The target is a DUF3221 domain-containing protein from Halobacillus, or possibly one domain of it: MKRALFFFLMILIFTACHPGQGEGGLLSKKQVLTIKPDADYIEMKDGAVYTHGVDWIEEKDYTKGERVGIVEEGMANHLPVGAELYTTKEPSGVLIAEYSGDTKRYLVAMGE

The starting design is a 74-residue minibinder: SEAALLAAYVAKFKQFLKENGIEFEIDENFPVDVDVDEVAEKYAPNASPRTRRRFKRRLRRLQRLQRRRAAAAQ

Modelled complex:
């Protein structure tokens, strides 16, 4: 009894120590493709999924930030391998993808 | 960062508004103390019950993300 209650309390403490992951509602690749099977996506190594096609971010004026990756085989379904991925200097949830002089903007996939 | 998530959600919300024909101005500074039911009645009066429910849910999510950004800045 006391040891089971102690383990239960320890589990609650550990669960409470994972801030910032809850209400964000980040979608997996499977969830994104369930909602839109033809989604144009990037899956980053940390599991975050970004999608193209949000009109608002295509019109916004962003400052290109640091390069955070290069598309590898299996990471994207429309971008070619070798496309460069940049953050924005502004906090945005956007990646700027560049390949062959063209650019496309991708927004982190979030739930409702 | 929490600021980035908030900005991303605002962009997502603007897309929802456009797709559903709701004329409403939104940004990262949407007030956390506004009655979302009143907002939905005023700005989405002709929306279907489902669309109005989704609108309110997204407003509440936006308010939560603003609170998280404020807490992270402490």
């Amino acid at each position: 009894m006391k040891r089971a209650l102690f383990f239960f309390l320890m589990i609650l403490i550990f669960t409470a120590c994972h801030p910032g992951q809850g209400e964000g509602g980040l979608l997996s690749k499977k969830q994104v493709l369930t909602i839109k099977p033809d989604a144009d996506y990037i899956e980053m190594k940390d599991g975050a999924v970004y999608t193209h096609g949000v009109d608002w971010i295509e019109e916004k004026d962003y400052t290109k930030g640091e390069r955070v990756g290069i598309v590898e085989e299996g990471m994207a379904n429309h971008l070619p391998v070798g496309a460069e991925l940049y953050t924005t200097k502004e906090p945005s949830g956007v990646l700027i993808a560049e390949y062959s002089g063209d650019t496309k903007r991708y927004l982190v996939a979030m739930g409702e | 960062s929490e600021a980035a998530l908030l900005a991303a959600y605002v962009a997502k919300f603007k897309q929802f508004l456009k797709e559903n024909g709701i004329e409403f101005e939104i940004d990262e500074n949407f007030p956390v103390d506004v009655d979302v039911d009143e907002v939905a009645e005023k700005y989405a009066p002709n929306a279907s019950p489902r669309t109005r429910r989704r609108f309110k849910r997204r407003l509440r999510r936006l308010q939560r993300l603003q609170r998280r950004r404020a807490a992270a800045a402490q």

Nothing here has been measured, and the structures and effects on binding are all computed predictions.

The site is made largely of loops. The binder's helix 1 runs past target P91 and S92, over the nonpolar L107 and M110, and on to a short helix carrying D55 and W56. Helix 3 presents arginines to two acidic target residues, E23 and the terminal E112. Each mutant changes a binder residue in the best design so far, the incumbent, and is compared with it.

Is predicted binding tighter or looser after Y9F? Looser. On helix 1, Y9 lies against target M110 and E112, while phenylalanine keeps only the M110 contact. The two side chains differ by a hydroxyl, so that polar tip probably helps engage E112. Tyrosine stays.

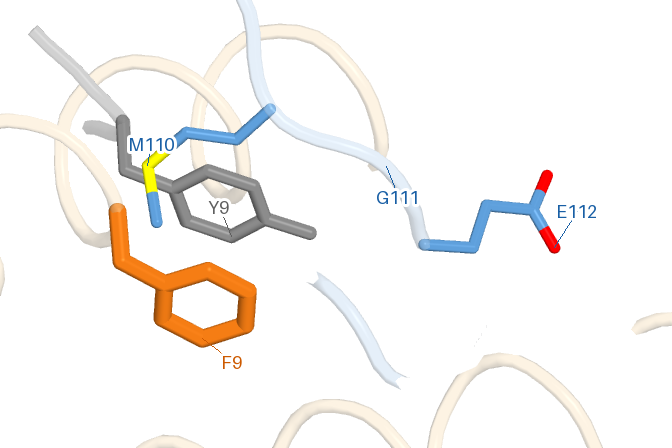
Y9F beside target M110, G111 and E112, with the old side chain in gray, the new one in orange and target residues in blue. Here and below, any dashes link polar atoms that lie close in one sampled model; the text counts only contacts that most of the models share.

Is the binder expected to bind better with A4E? No, worse. Both alanine and glutamate touch target P91 from near the start of helix 1, so the contacts do not explain the loss. A charged group may be poorly suited to the nonpolar proline ring.

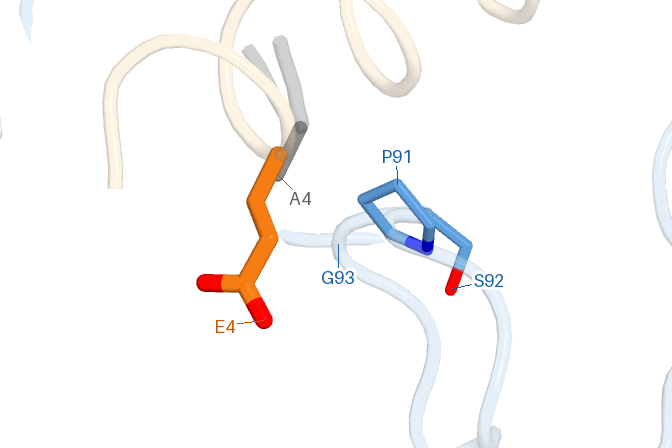
A4E beside target P91, S92 and G93.

Would you tag K14R as better, worse or a tie? Better, by prediction. This helix 1 position rests on target W56 either way, but binder A11 now also meets W56, and binder K18 packs against target D55. Arginine's flat, charged guanidinium group may suit the indole ring better than lysine's amine does. K14R joins the incumbent.

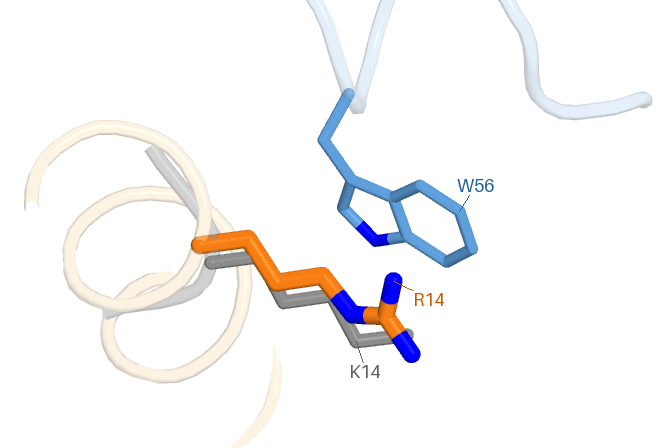
K14R beside target W56.

Does A11M favor or disfavor binding? It is predicted to disfavor it. In the middle of helix 1, A11 touches target W56 and L107. Methionine keeps W56 but trades L107 for I57 and K60. Elsewhere, binder K18 stops packing against target D55, while binder R58 settles against target E112. The longer side chain may keep the helix from sitting close, and alanine is retained.

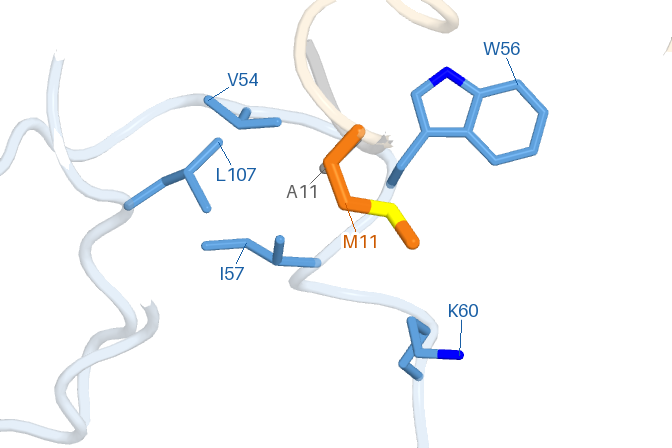
A11M among target V54, W56, I57, K60 and L107.

How would Y9H change the binder's engagement with the target? It greatly weakens the modelled engagement. In the incumbent, Y9 contacts target M110 and E112 and hydrogen-bonds to the E112 backbone, whereas histidine only grazes M110. Hydrogen bonds from binder A8 to target S92 and from binder R61 to target G24 also disappear, although binder R58 gains packing against E112. Taken with Y9F, this suggests that the position needs both tyrosine's reach and its hydroxyl.

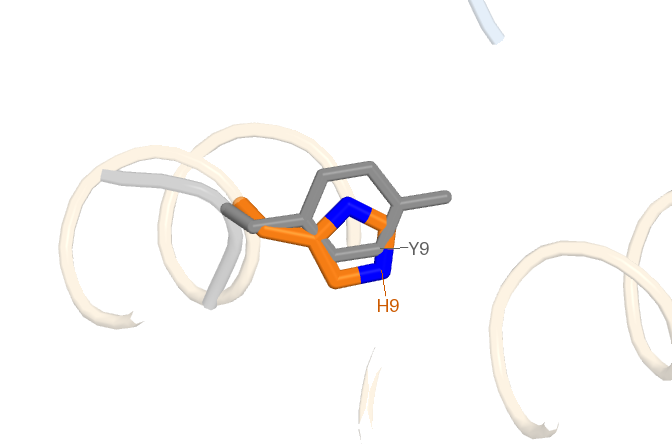
Y9H, with the old binder laid onto the new pose.

Should we expect tighter or looser binding after Q15M? Looser, in the prediction. Q15, on helix 1, hydrogen-bonds to the backbone of target D55. Methionine has no amide to make that bond and leans on target V54 instead. Binder K18 loses its packing against D55, while binder R58 gains some against target E112. The new contacts apparently cannot replace the hold on D55.

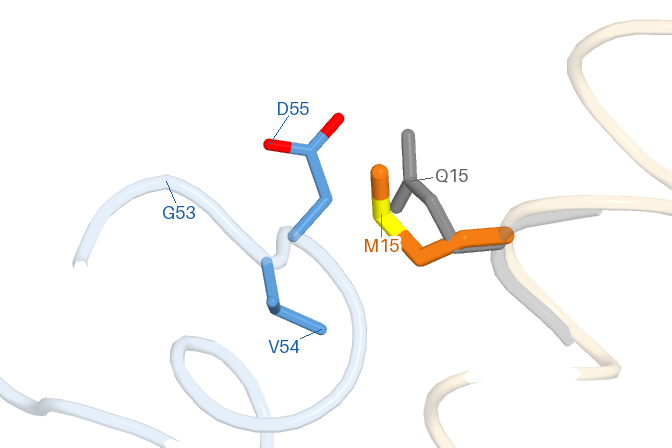
Q15M beside target G53, V54 and D55.

Does the binder bind the target better with R54Y? No, it is predicted to bind worse. From helix 3, R54 forms a salt bridge with target E112, while tyrosine finds no lasting partner on the target. Losing the charge pair is the likely cost.

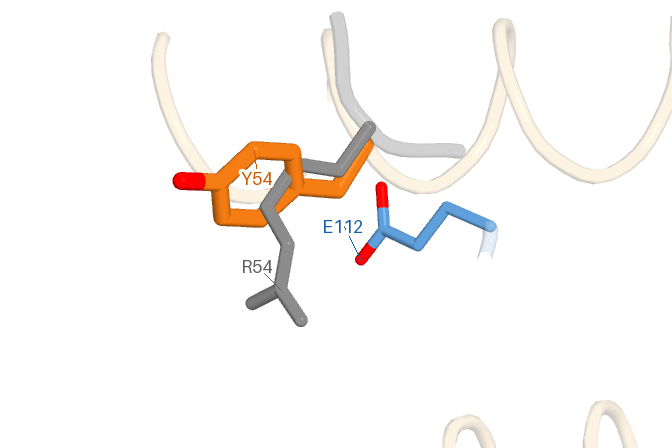
R54Y with target E112.

Is R61K better, worse or a tie? A computed tie. On helix 3, R61 touches target G24 and E112 and hydrogen-bonds to the G24 backbone. Lysine still touches E112 but bonds to the backbone of target G111 and E112 instead. One set of backbone bonds seems to stand in for the other, and the incumbent keeps arginine.

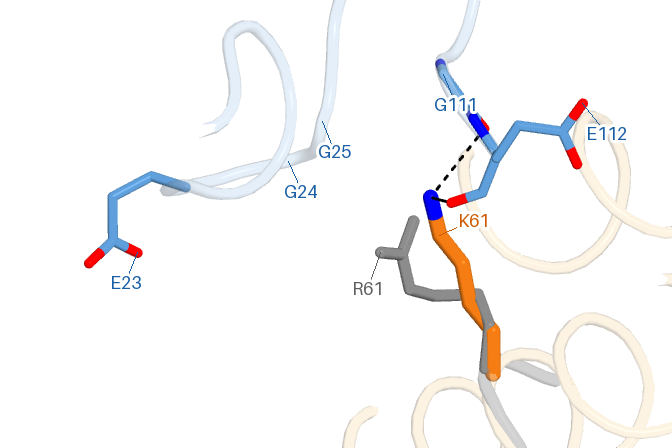
R61K among target E23, G24, G25, G111 and E112.

Is binding favored or disfavored by A7H? Favored, according to the prediction. A7, on helix 1, touches only target S92. Histidine keeps that contact, reaches target W56 and Y62, and hydrogen-bonds to Y62. Its neighbors gain too, as binder A4, A8 and V10 pack against target S92, L107 and W56, respectively. A compact polar ring appears to fill the space and help seat the helix. A7H is carried forward alongside K14R.

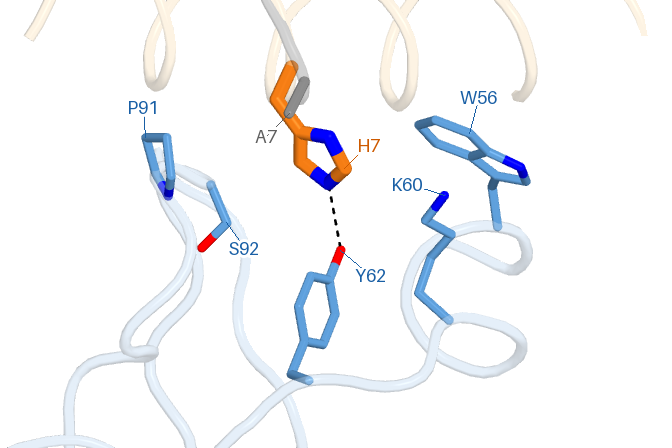
A7H among target W56, K60, Y62, P91 and S92.

How would A11M change engagement now that H7 is present? It weakens the predicted engagement. Methionine again gives up target L107 and reaches I57. It still touches target W56, but binder H7 and V10 no longer do, and binder Q15 loses a hydrogen bond to target D55. Losses in two backgrounds suggest that there is little room at position 11.

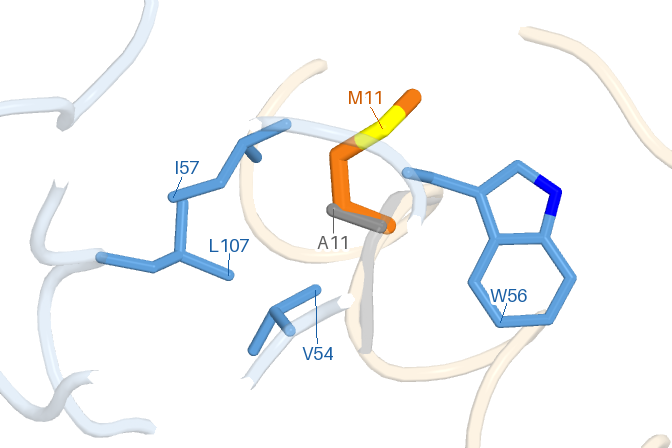
A11M among target V54, W56, I57 and L107.

Does R14M make for tighter or looser binding? Looser, as computed. Methionine still lies against target W56, but a hydrogen bond between binder Q15 and target D55 is lost. Lysine, arginine and methionine all touch the ring, so contact alone cannot explain why arginine does best. Its combination of positive charge and a flat face may be the reason.

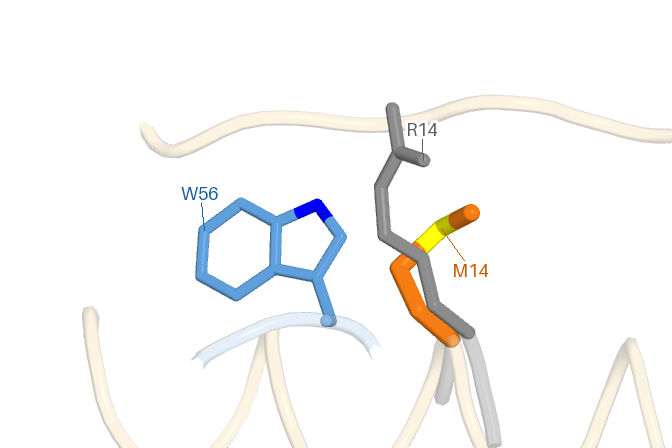
R14M beside target W56.

Would the binder bind better with H7Y? No, the prediction is far worse. Tyrosine lies against target P91 and S92, giving up histidine's contacts with W56 and Y62, including the hydrogen bond. The packing that binder A4, A8 and V10 gained with histidine goes too. The larger ring probably cannot fit where the imidazole sits.

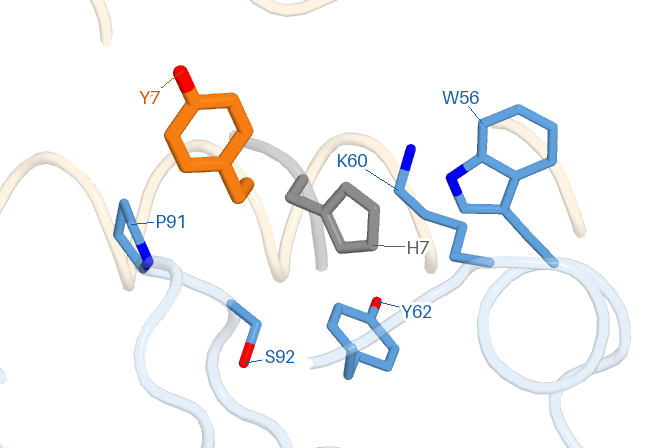
H7Y among target W56, K60, Y62, P91 and S92.

Which tag fits R61L: better, worse or tie? Worse, by a large predicted margin. R61 rests against target G24 and hydrogen-bonds to its backbone. With leucine, the binder cannot be placed reliably on the target, so there are no new contacts to read. Since lysine is tolerated, the position likely needs a long, positive side chain that donates hydrogen bonds.

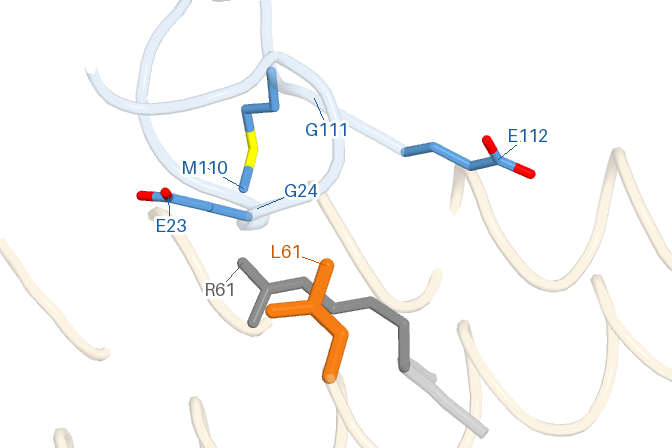
R61L with target E23, G24, M110, G111 and E112.

Does A8R work for or against binding? It is predicted to work strongly against it. A8 sits on helix 1 against target L107. The mutant's placement is too uncertain to interpret, but a long, charged side chain would plausibly crowd a spot that suits a methyl group.

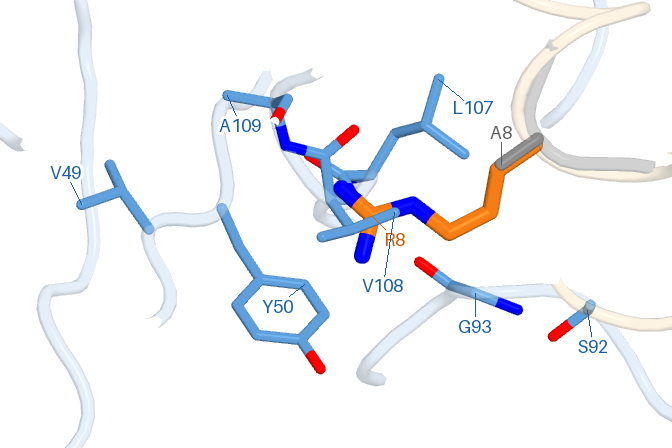
A8R laid onto the earlier design's pose, with target V49, Y50, S92, G93, L107, V108 and A109.

What would R57N do to engagement with the target? It leaves the modelled engagement about the same. Neither side chain holds a consistent target contact from this helix 3 position in this comparison, which may be why the mutation matters little. The incumbent keeps R57.

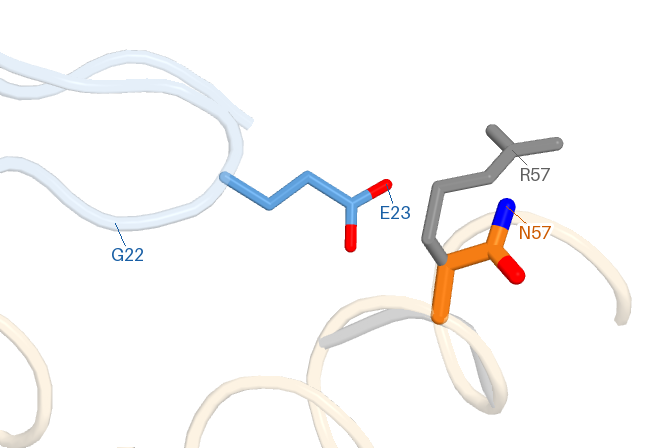
R57N with target G22 and E23.

Is binding tighter or looser after K12Q? Tighter, by prediction. On helix 1, both lysine and glutamine lie against target M110 and hydrogen-bond to its backbone, so the local contacts do not explain the gain. The visible change is that binder R54 now packs against target E112. A neutral amide may keep the bond while easing repulsion among the binder's positive charges. K12Q joins the incumbent.

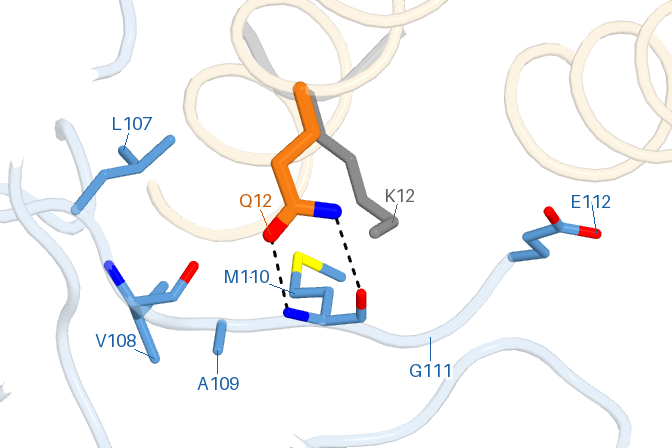
K12Q beside the target stretch from L107 to E112, including M110.

The best design overall carries A7H, K12Q and K14R: SEAALLHAYVAQFRQFLKENGIEFEIDENFPVDVDVDEVAEKYAPNASPRTRRRFKRRLRRLQRLQRRRAAAAQ

It is predicted to bind far better than the starting design, and its interface is modelled with confidence.

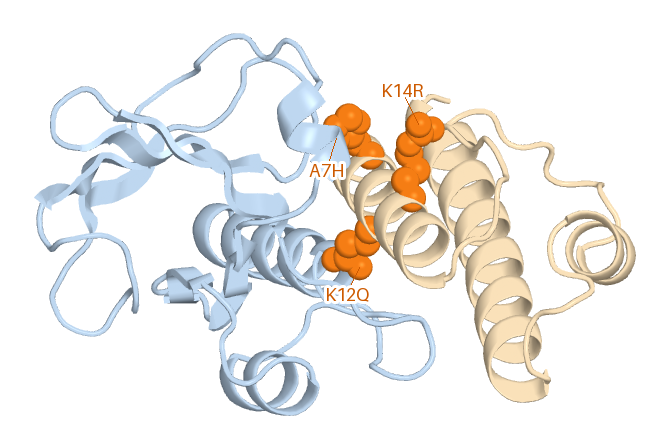
The whole final complex, with the target in pale blue, the binder in pale orange and the side chains that differ from the start as orange spheres.

For this target, the predictions favor a closely seated helix 1 that gathers binder H7, V10, A11 and R14 around target W56. Histidine is preferred at position 7, where it bonds to target Y62, and arginine at 14. Small side chains appear best at binder positions 4, 8 and 11, against target P91, S92 and L107. Polar groups hold the target's backbone, with glutamine favored at 12 for M110 and at 15 for D55, while tyrosine at 9 spans target M110 and E112.

On helix 3, the predictions favor positive charge: arginine at 54, which joins binder R58 in pairing with target E112, and arginine or lysine at 61. Position 57 tolerates asparagine, even though its arginine also pairs with E112 in the final model. The changes to avoid are glutamate at 4, tyrosine at 7, bulk at 8 or 11, a shorter ring at 9, and the loss of the charged or amide group at 14, 15, 54 or 61.